The target is 50S ribosomal protein L11 methyltransferase from Xanthomonadaceae.

Target sequence: ERLGGGDVLDFGCGSGILALAALKLGAVYAVGVDNDPQALLASRENALRNRVAERLEVYLPAEAPVRRYPVVVANILASTLVALAERLAGYVAPGGRLALSGILRGEEEEVLRCYAVWLDVLGCEEEDGWIRIDGVRRC

Starting nanobody, numbered sequentially along the chain: DVQLVESGGGLVQPGGSLRLSCAASESTIRGLNLAWYRQGPGEQRELVAVIETKSIALYADSVKGRFTISRDNAKNMVYLLMSNLRPEDTAVYYCNRFDYEPWGQGTQVTVSS

This is the structural model for those sequences.
Amino acid sequence: ERLGGGDVLDFGCGSGILALAALKLGAVYAVGVDNDPQALLASRENALRNRVAERLEVYLPAEAPVRRYPVVVANILASTLVALAERLAGYVAPGGRLALSGILRGEEEEVLRCYAVWLDVLGCEEEDGWIRIDGVRRC
Amino acid sequence: DVQLVESGGGLVQPGGSLRLSCAASESTIRGLNLAWYRQGPGEQRELVAVIETKSIALYADSVKGRFTISRDNAKNMVYLLMSNLRPEDTAVYYCNRFDYEPWGQGTQVTVSS
Repeated sequence: ERLGGGDVLDFGCGSGILALAALKLGAVYAVGVDNDPQALLASRENALRNRVAERLEVYLPAEAPVRRYPVVVANILASTLVALAERLAGYVAPGGRLALSGILRGEEEEVLRCYAVWLDVLGCEEEDGWIRIDGVRRC
Repeated sequence: DVQLVESGGGLVQPGGSLRLSCAASESTIRGLNLAWYRQGPGEQRELVAVIETKSIALYADSVKGRFTISRDNAKNMVYLLMSNLRPEDTAVYYCNRFDYEPWGQGTQVTVSS
């Protein structure tokens, strides 16, 4: 997964680790989204500790800004990836990258079929029974 | 606590390749976010690559397309495959848990013609 000095959306951010890593690796700005208010609090605290607080904003899903990102990462369950596919794909700028994780072996076919509407798939890889799908948003 | 030891560094010419290894002991790396950092002469330590628990990897712009981070949880190993190396990649490379303070000895990579 490559970061080119642009903005990153971390959907299902938890304590914000991927968003924070993205900022430390050269992303200009990051947005984290999580259903759990405690995850949002933890993300803000971690951002302060890592001195990147002014470059991270976090939101509950209902409050997240409607915009597009050159890079979107989502590490959530496959059933949720499918349910939210239009929304998640909608966050990806044309030509932008989407990385999907949280997919168990055997679940990837449904996720791939679902996202093929919006994405050109670059890869589908497995580690320890977990699948990662990477793609590029078509125009 | 997991103990991490870096190896695989050396002297290489520009354009060459090296594979760094990070051997874990005392505990499994399963469930940990792991990273490679580097520190060049007179420079501050910088994050190079991160691999999260379910294998999403992120890279610094300066190395993307040339470096690959990977993990083998069964062998308790983390790797950094470096290709098309440049003199500015010369540094001591460190393997650690992401955002964790104690540093190991690192492994020296020198890219020189």

All structures and binding effects here were computed rather than measured, and may be mistaken.

## Candidate 1: Y59L, F98H

The predicted effect of Y59L and F98H on binding was detrimental. Binder Y59 had only grazed the target, whereas F98 in CDR3 lay against the target's helical residues I17, A21 and K24. The candidate could not be placed reliably. A more polar histidine may have suited that surface less well, though neither swap was tested alone.

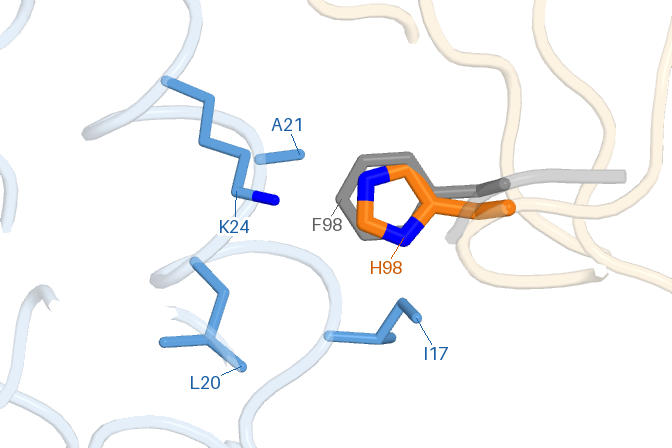
F98H beside target I17, L20, A21 and K24, with the old side chain gray, the new one orange and target residues blue. Each close-up shows one of several predicted models, with close polar atoms joined by dashes; only those that persist from model to model count as bonds in the text.

## Candidate 2: S55H, A57V, Y59F, F98N

Introducing S55H, A57V, Y59F and F98N gave a decline in predicted binding, with no trustworthy pose. The F98 ring was removed again, along with binder S55, which had hydrogen-bonded to target E127 and R132. Either loss could have contributed.

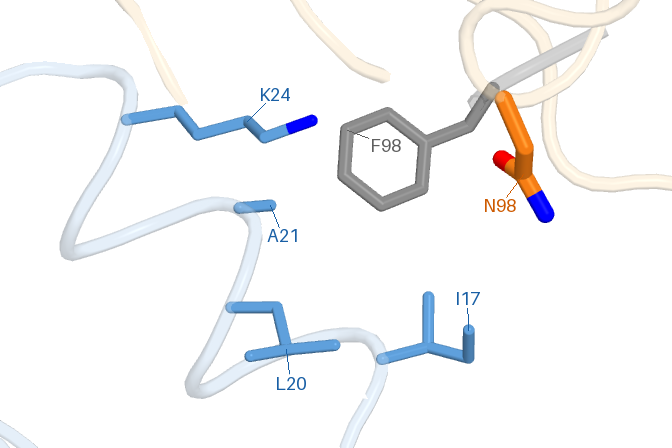
F98N laid onto the baseline pose, near target I17, L20, A21 and K24.

## Candidate 3: L58N

When L58N was introduced, the modelled complex was weaker and its geometry uncertain. In CDR2, L58 had nestled against target L18, A21 and A22. Those side chains offer an amide no hydrogen-bond partners, so burying asparagine there was probably costly.

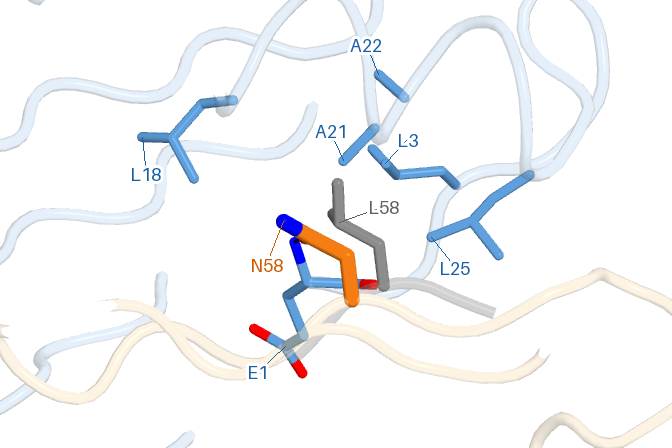
L58N among target L3, L18, A21, A22 and L25.

## Candidate 4: L58I

In the L58I variant, predicted recognition of the target was poorer than in the baseline, and no dependable pose emerged. Isoleucine is as hydrophobic as leucine but branches closer to the backbone, which suggested that this patch selected for shape too.

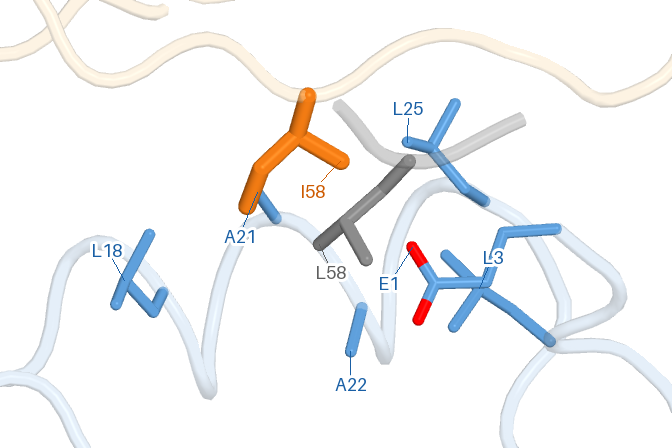
L58I among target L3, L18, A21, A22 and L25.

## Candidate 5: A57P

With A57P made, binding was expected to be poorer. Binder A57 had shared a main-chain hydrogen bond with target E1. Proline lacks an amide hydrogen and restricts the backbone, so it may have distorted CDR2, but there was no reliable structure to check.

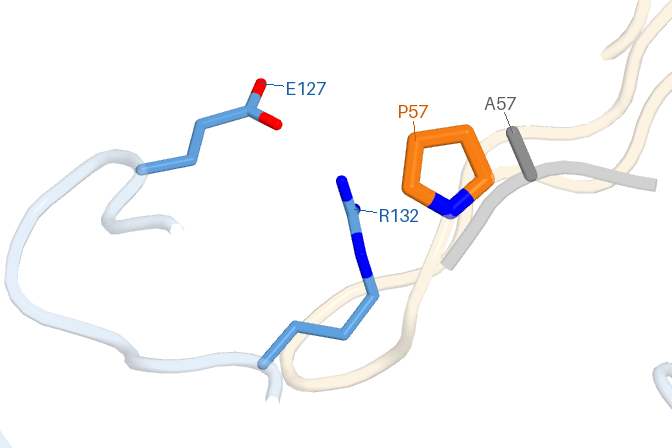
A57P with target E127 and R132.

## Candidate 6: N33Y, K54L, A57Q, L58I

The variant carrying N33Y, K54L, A57Q and L58I was predicted to be affinity-lowering, and its placement was unresolved. Binder N33 had rested on target I17, and binder K54 on target W130. L58I had already been unfavorable alone, so little could be concluded about its companions.

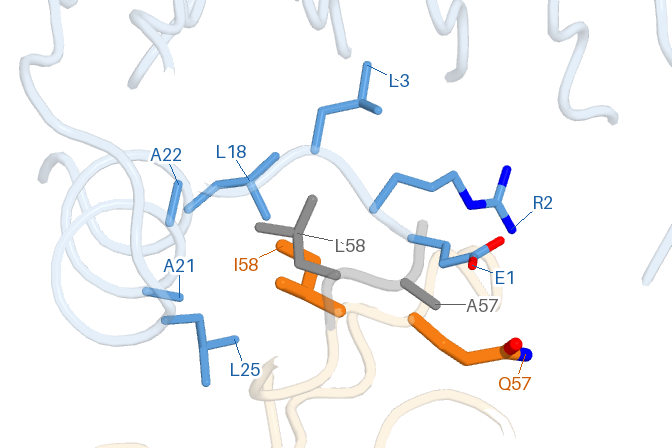
L58I and A57Q with target E1, L3, L18, A21 and L25.

## Candidate 7: N33D, S55N, I56M, A57L

The computed effect of N33D, S55N, I56M and A57L on binding was strongly favorable. Binder M56 kept the contacts with target L18, V73 and S101, left R132, and reached A99 and L100, as though its flexible, unbranched chain fitted further into the site. Binder N55 traded the hydrogen bond to target E127 for one to the backbone of target W130.

Binder L57 gave up the bond to target E1 and leaned on target R132, while binder D33 stayed against target I17. Framework D61 also gained hydrogen bonds to the target backbone at L3 and G4. No single swap could be credited, and all four entered the baseline.

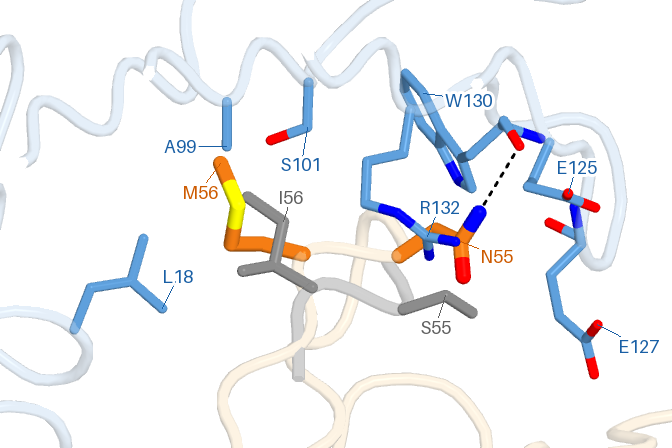
I56M and S55N with target L18, A99, S101, E127, W130 and R132.

## Candidate 8: E52R, K54N, L58S, D99Y

Bringing in E52R, K54N, L58S and D99Y produced a steep decline in predicted binding and no credible pose. Binder D99 had formed salt bridges with target K24 and R49, which tyrosine cannot do. The nanobody also lost hydrophobic L58 and reversed the charge at E52, a hydrogen-bond partner of target N75, so several causes were plausible.

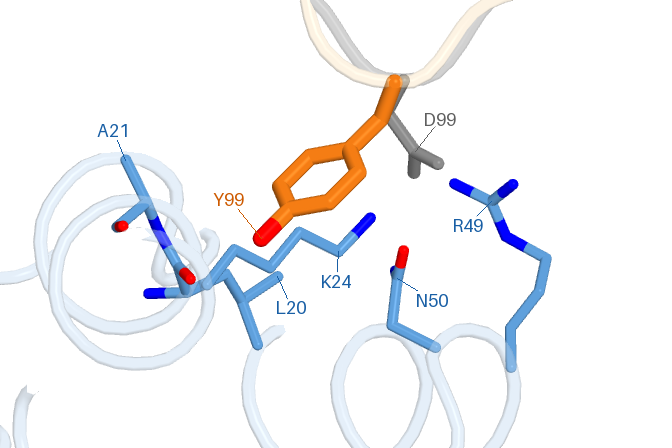
D99Y laid onto the baseline pose, near target K24, R49 and N50.

## Candidate 9: T53W

When T53W was introduced, the modelled complex was tighter. Threonine had scarcely reached target W130, whereas the new tryptophan packed against it. The broad indole probably helped by covering more nonpolar surface, and the swap joined the baseline.

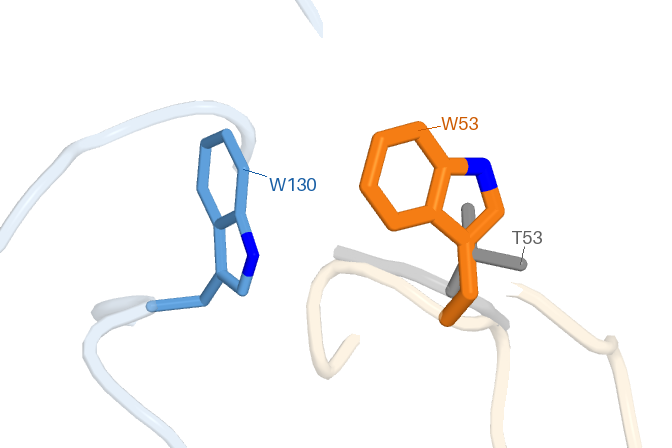
T53W beside target W130.

## Candidate 10: V50T, F98M

In the V50T and F98M variant, computed recognition was far poorer than in the baseline. Binder F98 had covered target I17, L20, A21 and K24, but methionine merely brushed A21, and neighboring binder D99 lost its hydrogen bond to target N50. Binder position 50 made only glancing contact before and after, so the missing ring was the likelier cause, though it was not isolated.

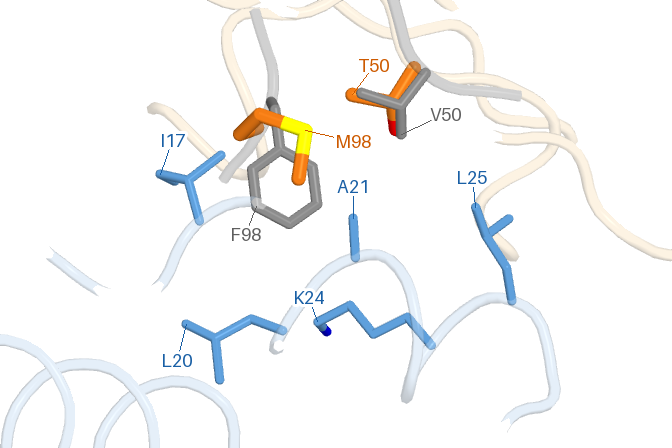
F98M and V50T with target I17, L20, A21, K24 and L25.

## Candidate 11: E52Y, K54E

With E52Y and K54E made, binding was expected to be much poorer. Binder E52 had touched target L18 and hydrogen-bonded to target N75, while binder K54 lay against target W130. Tyrosine may have been too bulky, or the new glutamate repelled by target E127 and D128, but without a settled pose both remained guesses.

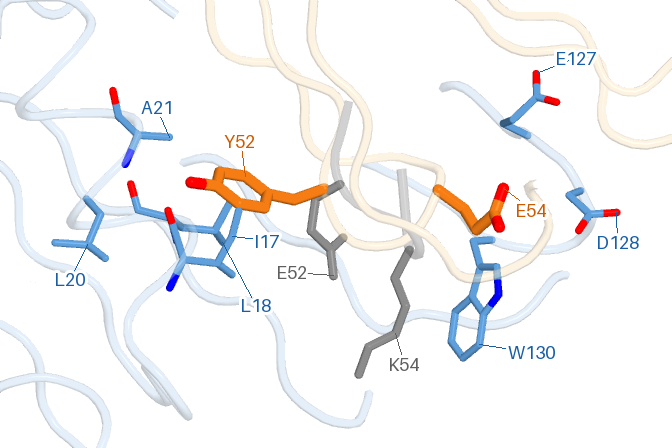
E52Y and K54E laid onto the baseline pose, with target L18, E127, D128 and W130.

## Candidate 12: W53V, N55L

The W53V and N55L variant was predicted to be sharply affinity-lowering. Valine hardly reached target W130. Leucine packed against target E126, E127, W130 and R132, but could not reproduce asparagine's side-chain hydrogen bonds to R132 and the backbone of E125 and W130. Its packing apparently did not make up for losing both those bonds and the indole.

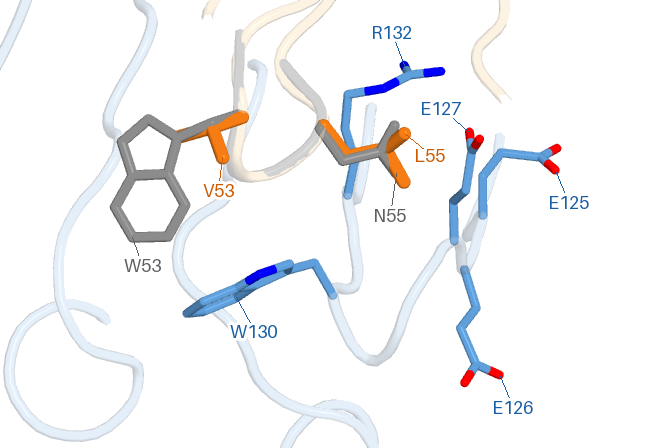
N55L and W53V with target E125, E126, E127, W130 and R132.

## Candidate 13: K54L, N55K, M56Y, L58F

The predicted effect of K54L, N55K, M56Y and L58F was severely detrimental, leaving no convincing pose. Binder M56 and L58 had both packed around target L18, where rigid aromatic rings may not have fitted. Losing the amide of binder N55 could have added to the cost.

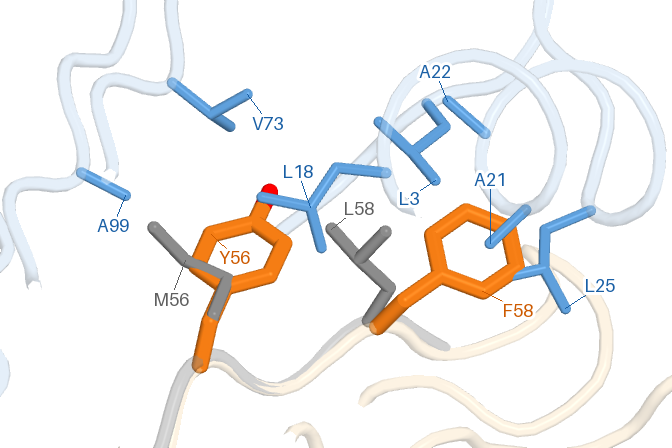
M56Y and L58F laid onto the baseline pose, with target L18, A21, L25, V73 and A99.

## Candidate 14: E52N

Introducing E52N gave a decline in computed binding. The shorter, neutral side chain still touched target L18 but no longer hydrogen-bonded to target N75, and binder N55 lost a hydrogen bond to target R132. Those losses probably explained the decline in this version of the loop.

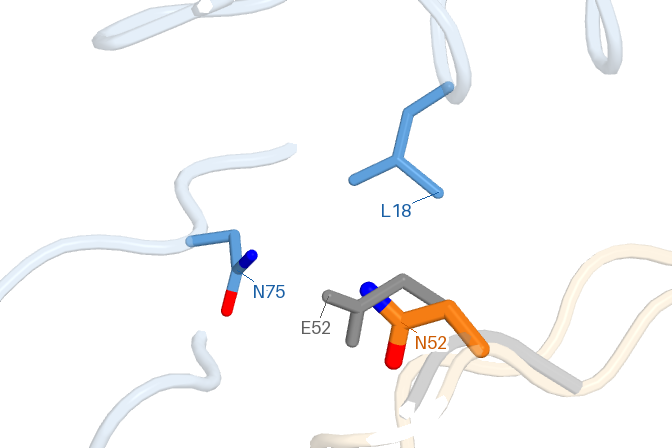
E52N with target L18 and N75.

## Candidate 15: I51S, E52N

When I51S and E52N were introduced together, the modelled complex was tighter. Binder N52 now left target L18 and did hydrogen-bond to target N75. Binder K54 gained a main-chain bond with target G102, and framework D61 met target R2, although binder D33 loosened from target I17 and binder N55 exchanged some contacts.

Since E52N alone had been unfavorable, I51S made the difference. Yet isoleucine had made no steady contact and serine only skimmed target E127, so the benefit was probably indirect, perhaps a resettling of CDR2. Both swaps joined the baseline.

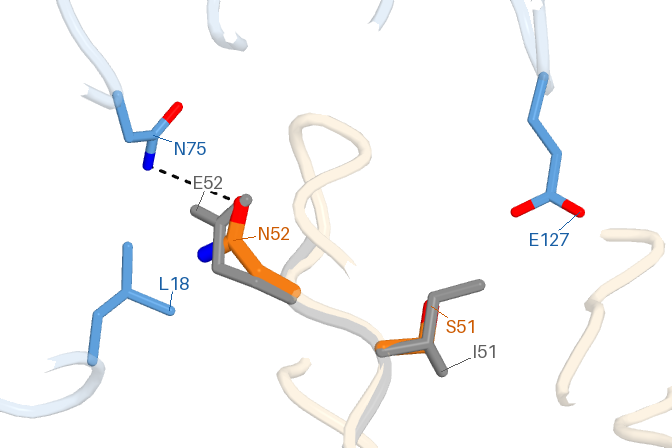
E52N and I51S with target L18, N75 and E127.

## Candidate 16: R30S, E101T

In the R30S and E101T variant, predicted recognition was about equal to that of the baseline, which was retained. The salt bridges from binder R30 to target D128 and from binder D99 to target K24 both disappeared, while binder position 101 made no lasting contact in either form. The contacts did not explain why these losses cost so little.

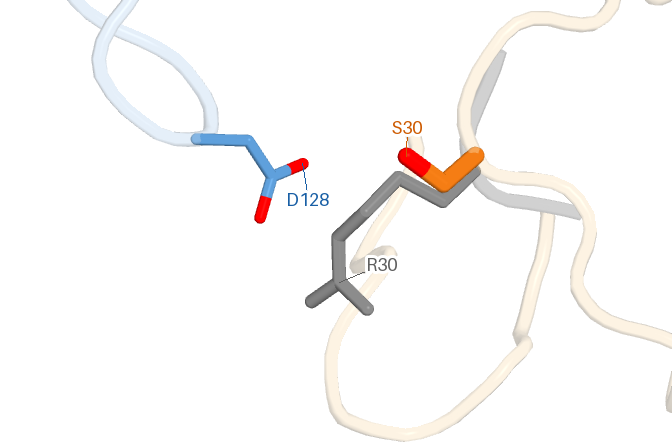
R30S beside target D128.

## Candidate 17: D33P, W53L, K54N, L57I

With D33P, W53L, K54N and L57I made, binding was expected to be far poorer. On the binder, position 53 stopped packing against target W130, position 54 lost its main-chain bond to target G102, and position 57 drew back from target R132. Binder N52, N55 and D99 also lost hydrogen bonds. New bonds to target N75 and proline's contact with target I17 apparently did not compensate.

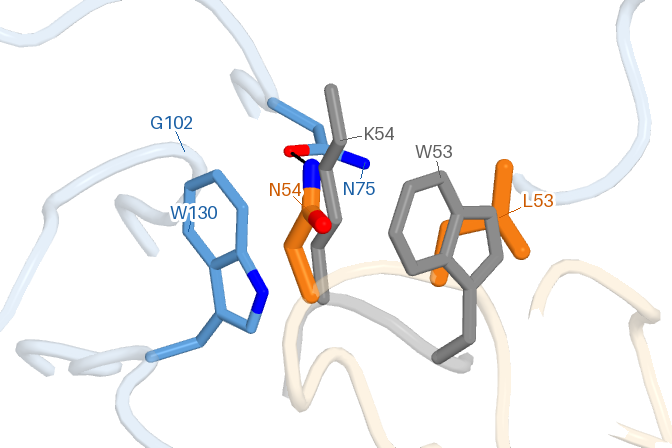
K54N and W53L with target N75, G102 and W130.

## The resulting design

Candidate 15 was the best overall, with a confidently modelled interface and far better predicted binding than the start. It carried N33D, I51S, E52N, T53W, S55N, I56M and A57L.

Final sequence: DVQLVESGGGLVQPGGSLRLSCAASESTIRGLDLAWYRQGPGEQRELVAVSNWKNMLLYADSVKGRFTISRDNAKNMVYLLMSNLRPEDTAVYYCNRFDYEPWGQGTQVTVSS

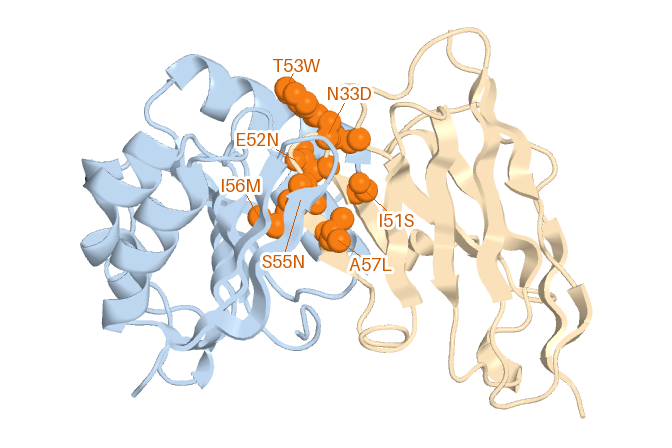
The whole final complex, with the target pale blue, the binder pale orange and side chains that differ from the start as orange spheres.

## What this target wants

The predictions favored a binder whose CDR2 combined fitted hydrophobic packing with hydrogen bonds to the target backbone. That meant tryptophan at 53 against target W130, an amide at 55 bonding to target E125, W130 and R132, methionine at 56 among target L18, V73 and A99, and leucines at 57 and 58. Of these, only W53 and L58 were supported by single swaps. Asparagine at 52, facing target N75, was favored only alongside serine at 51, a pairing that also brought binder K54 to target G102.

In CDR3, the predictions favored keeping phenylalanine at 98 on the target helix from I17 to K24, with aspartate at 99 near target K24 and N50. The salt bridge from binder R30 appeared dispensable. Proline at 57 and asparagine or isoleucine at 58 were disfavored on their own, as were combinations that replaced F98, shrank W53, removed the N55 amide or put aromatic rings at 56 and 58.